User: The target is a phage tail assembly chaperone from Hyphomicrobiales, a protein of the kind that helps phage tails assemble; the stretch used here may be one domain of it. The binder is a 63-residue minibinder.
Target sequence: MLRWHLEWAERAEWLADLAEEEGAVPAALLARPDLPEHLTFVWDAFWDLSNDRALGFGVVGPIPWSSIDRYAGRVGVSDPEEFERLSRLIRAMDTVWRERMREDMKTAGNP
Starting binder: SRRKRRKALAILRKANRDYEKAKRESEKAEKKGELTDRVLAKYLIAGYKLRLAFIEAVSILLQ
Where does the binder sit?

Reply: It lies across a largely greasy surface. One side of the site is an early target helix with W8, A12 and L15. Next comes a loop region running from G23 to P36, broken by a short helical stretch at L29 and L30. Beyond that are a helix carrying W43, F46 and W47, and a late helix with R88, L89, M93, V96, W97, E99 and R100. The binder's helix 1 leans on the early helix and the loops, while its helix 2 reaches all of these regions. Structures and binding effects alike come from a structure prediction model and its scoring of the interface; nothing here is measured.

User: Start with R to L at position 13. In helix 1, R13 rests against the target's A24. What happens?

Reply: By the model, this variant is about as likely to bind as the starting design, which remains the current lead. L13 now packs against the target's V25 instead of A24. Swapping a charged side chain for a greasy one probably matters little here because either finds only a small contact.

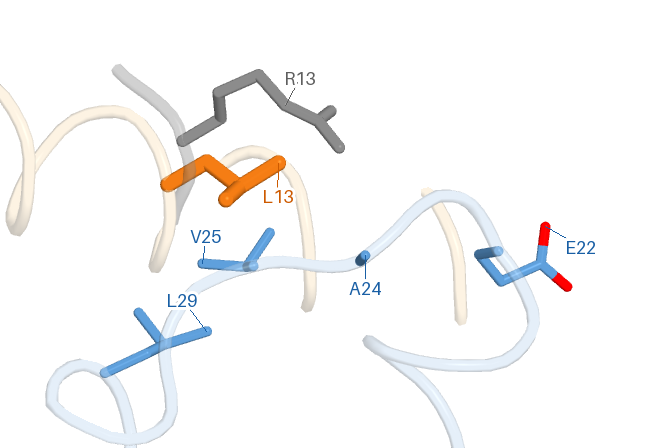
Close-up of R13L, with the old side chain in gray, the new one in orange and target residues E22, A24, V25 and L29 in blue. In every panel, a dashed line is a polar contact in that particular model; the text follows the consensus of the predictions, so the two can differ.

User: Now helix 2: K to E at position 42. K42 lies along V96 of the target.

Reply: The variant comes out ahead in the prediction and becomes the current lead. E42 keeps the contact with V96 and adds a salt bridge to the target's R100. The likely reason is charge: a negative side chain suits a positive neighbor, where lysine would repel it.

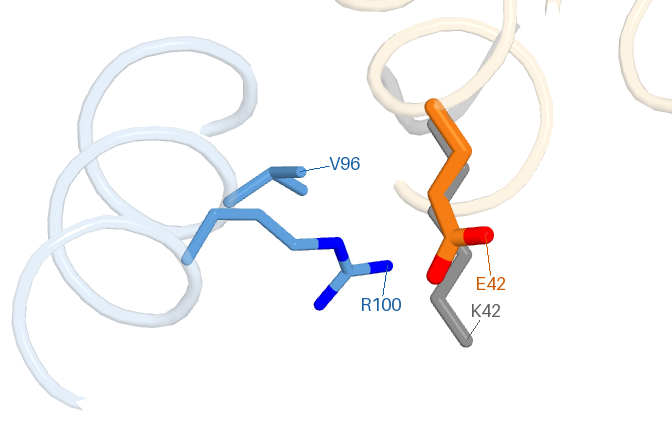
Close-up of K42E beside target residues V96 and R100.

User: With E42 in place, what about L to W at position 12? L12, in helix 1, packs on the target's L15, V25 and L30.

Reply: No real difference in silico, so the current lead stands. W12 gives up those three contacts and packs on A28 instead. Perhaps the larger ring simply trades one greasy patch for another.

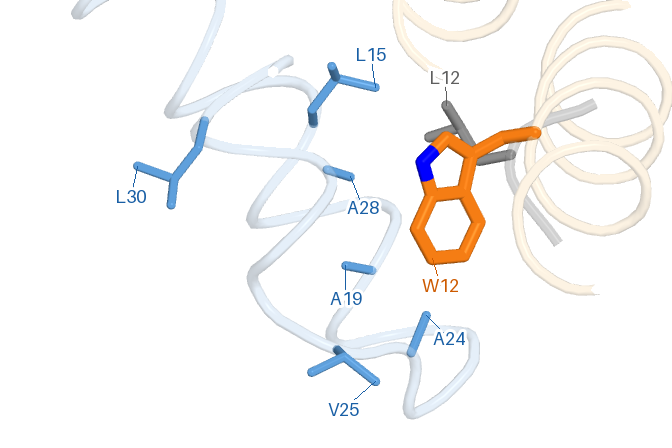
Close-up of L12W with target residues L15, A19, A24, V25, A28 and L30.

User: Next, a pair in helix 2: G to P at position 47 and F to E at position 54. G47 has only light contact with P33 and W43, while F54 packs on A12, L15 and L30.

Reply: This variant falls far behind the current lead in the prediction, and is not carried forward. P47 packs on P33, but E54 keeps only faint contact with W8, L15 and L30. A charged side chain in a greasy pocket is a plausible cause, and so is proline, which tends to disrupt helices; the pair can't separate them.

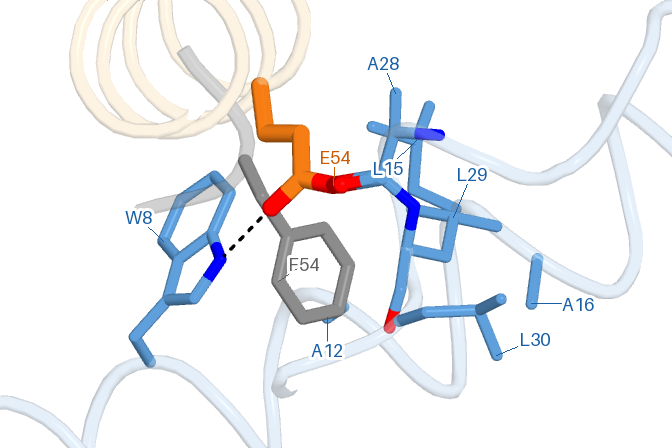
Close-up of F54E with target residues W8, A12, L15, A16, A28, L29 and L30.

User: Try I to F at position 45. I45 sits in helix 2 against F46, M93, V96 and W97.

Reply: It strongly underperforms in silico, and the lead is unchanged. F45 still meets V96 and W97 and now touches R100, but it loses F46 and M93. The bulkier ring probably doesn't fit the space isoleucine fills.

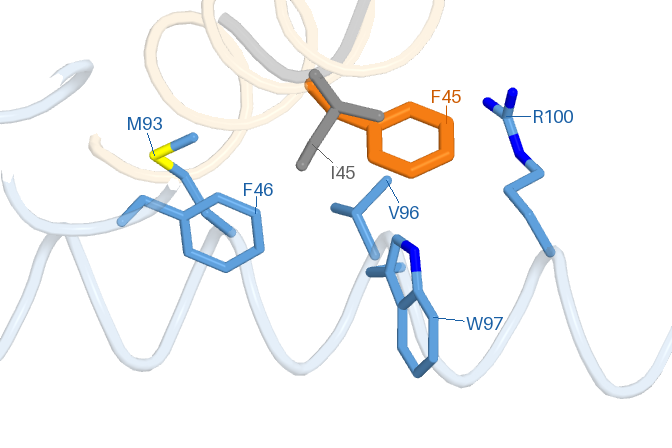
Close-up of I45F with target residues F46, M93, V96, W97 and R100.

User: And L to N at position 40 together with A to T at position 57? L40 packs on the target's L39; A57 only grazes L15.

Reply: Much less likely to bind, by the model, so the lead stays. N40 makes only slight contact with L39 and L89, and T57 has no lasting contact with the target. A polar asparagine facing two leucines is the likelier problem, though the variant doesn't isolate it.

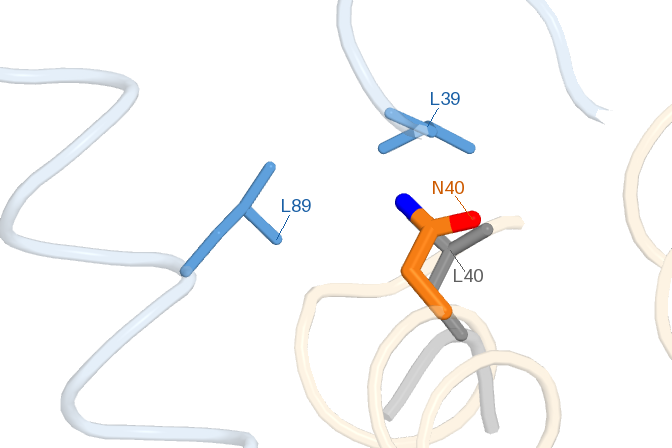
Close-up of L40N with target residues L39 and L89.

User: Consider L to S at position 44 with F to L at position 54. L44 packs on L35, L39, W43, L89 and M93, and its backbone hydrogen-bonds to W43. F54 is again the residue against A12, L15 and L30.

Reply: The prediction puts this variant far behind, and the lead holds. S44 keeps the backbone hydrogen bond but packs only on M93, while L54 lightly touches W8, L15 and L29. Both positions lose greasy contact, which may explain the drop, but their shares can't be told apart.

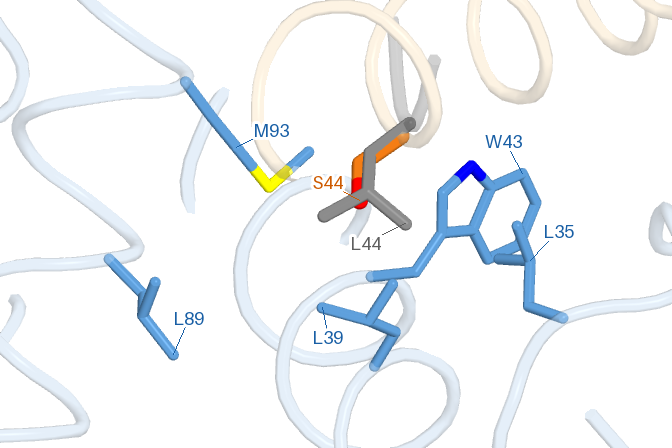
Close-up of L44S with target residues L35, L39, W43, L89 and M93.

User: Back to position 45, with I to M. I45 has the same four neighbors as before: F46, M93, V96 and W97.

Reply: The variant comes out behind, though not as badly as phenylalanine did there, and it is set aside. M45 packs on the same four residues, so its own contacts don't explain the loss. Nearby, the binder's K49 no longer packs on W97.

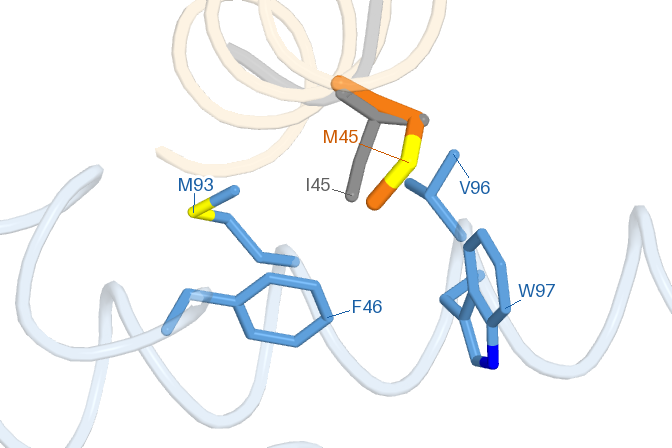
Close-up of I45M with target residues F46, M93, V96 and W97.

User: What if both greasy positions shrink at once, I to A at 45 and F to V at 54? The old residues cover F46, M93, V96 and W97 on one side, and A12, L15 and L30 on the other.

Reply: By the model, this variant is far less likely to bind, so the lead is kept. The model can't place A45 or V54 reliably against the target, so no new contacts can be described. Smaller side chains cover less greasy surface, a reasonable suspicion for the pair as a whole.

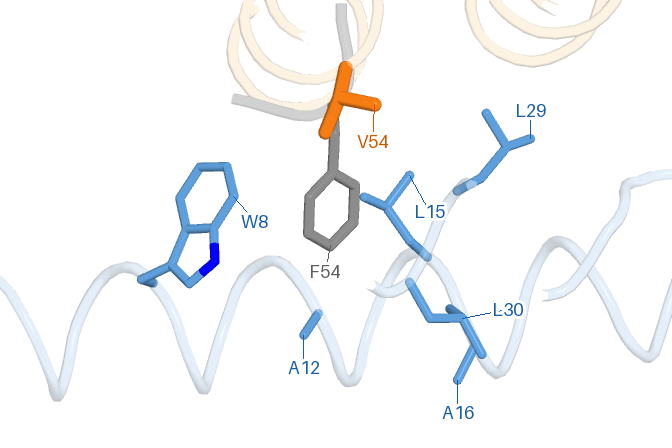
Close-up of F54V with target residues W8, A12, L15, A16, L29 and L30.

User: Near the end of helix 2, take L to A at position 61. L61 packs on W14 and L15.

Reply: It matches the lead in the prediction, and the lead stays. A61 still touches W14 but not L15. This edge of the interface seems to tolerate a smaller side chain.

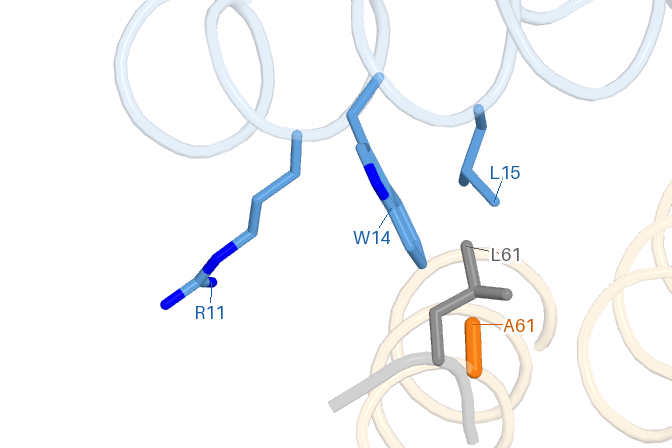
Close-up of L61A with target residues R11, W14 and L15.

User: Its neighbor next: L to I at position 62, where L62 packs on W4, E7, W8 and R11.

Reply: Again there is little to separate the two in silico, and the lead is unchanged. I62 packs only on W8. Since the two side chains are alike in size and greasiness, a small effect is unsurprising.

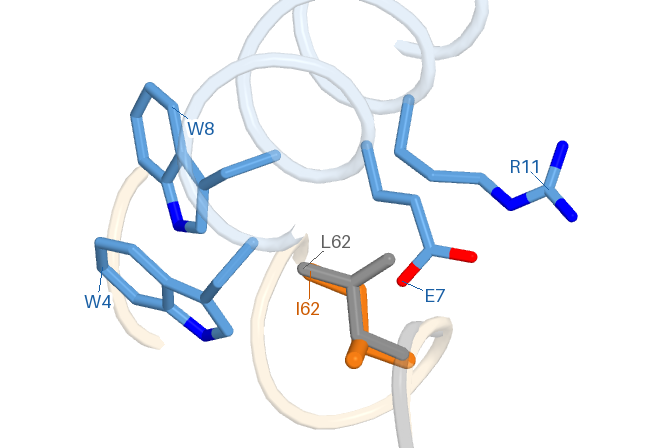
Close-up of L62I with target residues W4, E7, W8 and R11.

User: And Y to W at position 48? Y48, in helix 2, packs on W43, F46, W47 and W97 and hydrogen-bonds to S50.

Reply: This variant underperforms the lead in silico, and tyrosine stays. W48 packs on the same four residues and on S50, but the hydrogen bond is gone. Losing that polar partner may be what costs it.

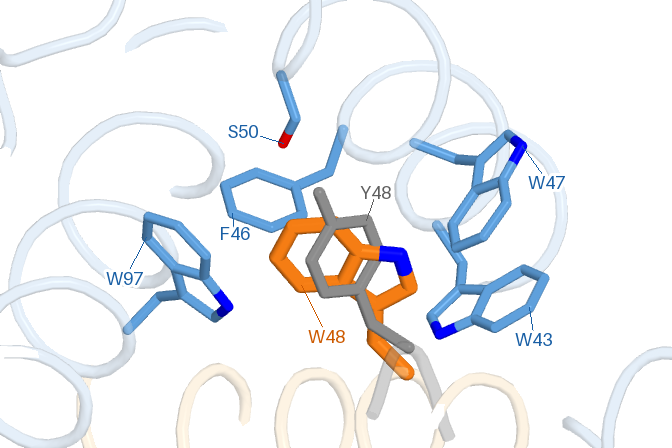
Close-up of Y48W with target residues W43, F46, W47, S50 and W97.

User: In helix 1, N to S at position 16. The side chain of N16 hydrogen-bonds to the backbone of A24, and the residue packs on V25.

Reply: The model sees the variant as about equally likely to bind, and the lead stands. S16 has no lasting contact with the target. The asparagine's hydrogen bond therefore seems to contribute little in this setting.

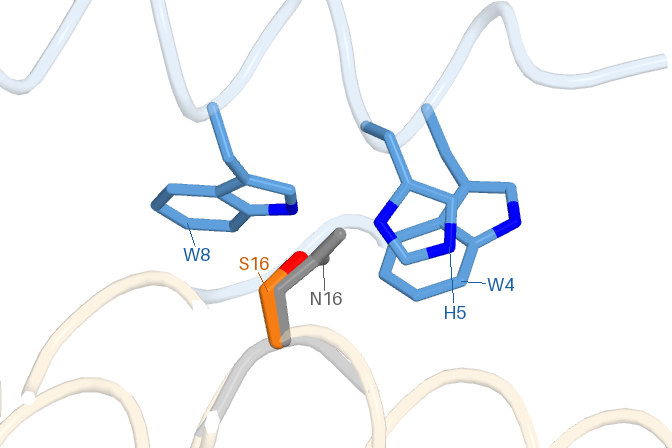
Close-up of N16S, the old binder laid onto the new pose, with target residues W4, H5 and W8.

User: Now R to M at position 13 with I to Y at position 45. R13 packs on A24, and I45 on F46, M93, V96 and W97.

Reply: The variant comes out behind in the prediction and is dropped. M13 finds no steady partner, while Y45 touches V96, W97 and R100 but loses F46 and M93. As with phenylalanine, a large ring at 45 may fit poorly, though the substitution at 13 came along with it.

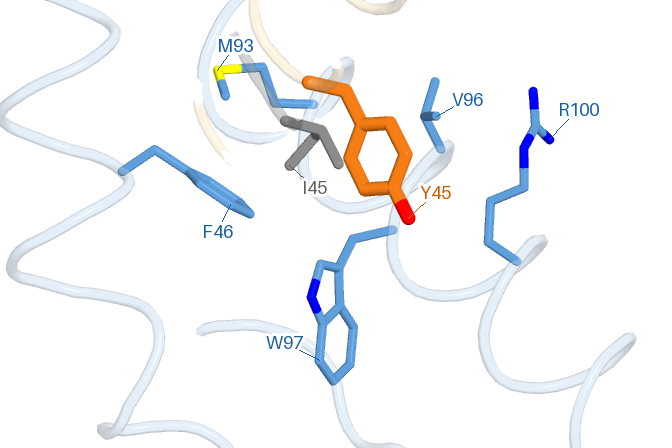
Close-up of I45Y with target residues F46, M93, V96, W97 and R100.

User: Position 16 once more, N to L this time. N16 has its hydrogen bond to the backbone of A24 and its packing on V25.

Reply: It ranks level with the lead, which remains. L16 packs on A28 and L29. Greasy contact may make up for the lost hydrogen bond, but serine did as well without either, so the position looks forgiving.

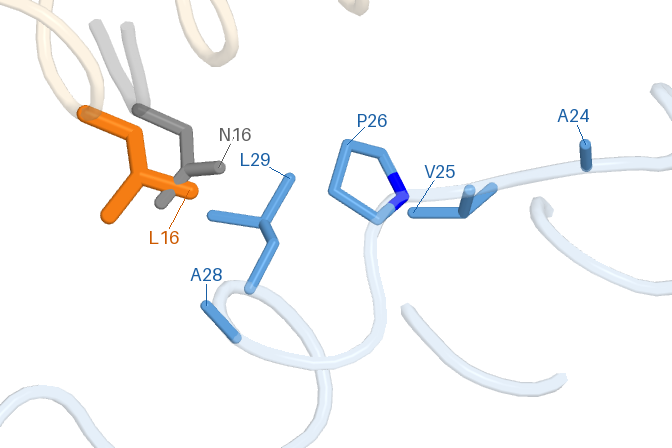
Close-up of N16L with target residues A24, V25, P26, A28 and L29.

User: Try Y to F at position 19 along with F to R at position 54. Y19 packs on L29 and P33, and its side chain hydrogen-bonds to the backbone of D34. F54 packs on A12, L15 and L30.

Reply: This variant outperforms the lead in silico and replaces it, so F19 and R54 join E42. F19 packs on P33 and L35, without the hydrogen bond. R54 packs on W8 and hydrogen-bonds to the backbone of A31. Arginine's polar end may find a partner that a greasy side chain couldn't, but neither substitution can claim the gain alone.

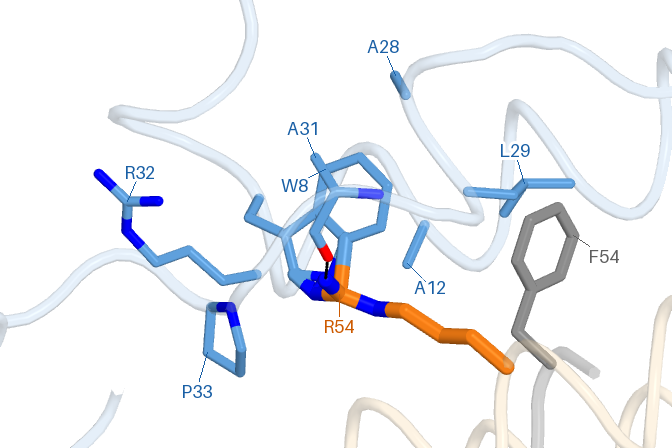
Close-up of F54R with target residues W8, A12, A28, L29, A31, R32 and P33.

User: On that new lead, G to A at position 47. G47 makes slight contact with P33 and W43.

Reply: More likely to bind, by the model, and it becomes the current lead. A47 packs on P33, L35 and W43, although F19 loses its contacts with P33 and L35. The added methyl group probably gives greasy contact that glycine, with no side chain, can't offer.

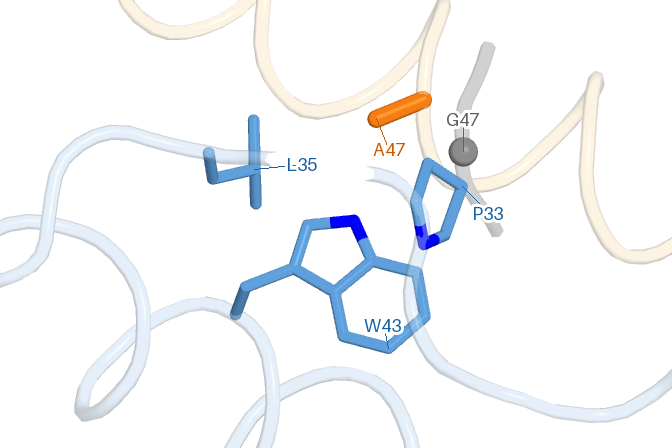
Close-up of G47A with target residues P33, L35 and W43.

User: Where does that leave the overall best design?

Reply: It is this last variant, carrying K42E, Y19F, F54R and G47A. It is predicted to bind far better than the starting design, with a confidently modelled interface; whether it really binds is unknown.
Final binder: SRRKRRKALAILRKANRDFEKAKRESEKAEKKGELTDRVLAEYLIAAYKLRLARIEAVSILLQ

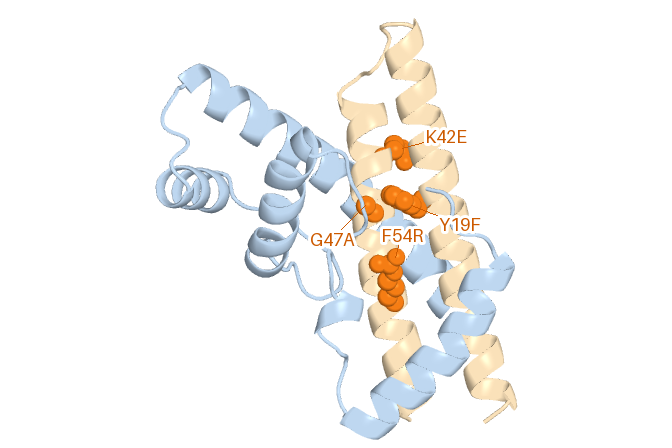
The whole final complex, target pale blue and binder pale orange, with the side chains that differ from the start as orange spheres.

User: So what does this target want from a binder?

Reply: The predictions favor a greasy core on helix 2, with charges matched around it. Position 45 is the most exacting: isoleucine suits F46, M93, V96 and W97, and phenylalanine and methionine each fell behind alone, as did alanine and tyrosine in pairs. Position 48 favors tyrosine, which packs among the target's tryptophans and hydrogen-bonds to S50. Leucines at 40 and 44 look worth keeping against L39, L89 and their neighbors, since polar replacements did badly, though always with a second substitution.

At 42, a negative side chain is favored, facing R100. At 47, a small alanine is favored over glycine; proline is best avoided, though it was tried only alongside F54E. At 54, arginine is the promising choice, with the caution that it arrived with Y19F; glutamate, leucine and valine all sat in variants that did far worse, each with a partner change.

Helix 1 positions 12, 13 and 16, and 61 and 62 near the end of helix 2, are more forgiving: single substitutions there changed little. The predictions advise against putting polar residues into the greasy core, resizing the side chain at 45, or placing positive charge at 42 beside R100.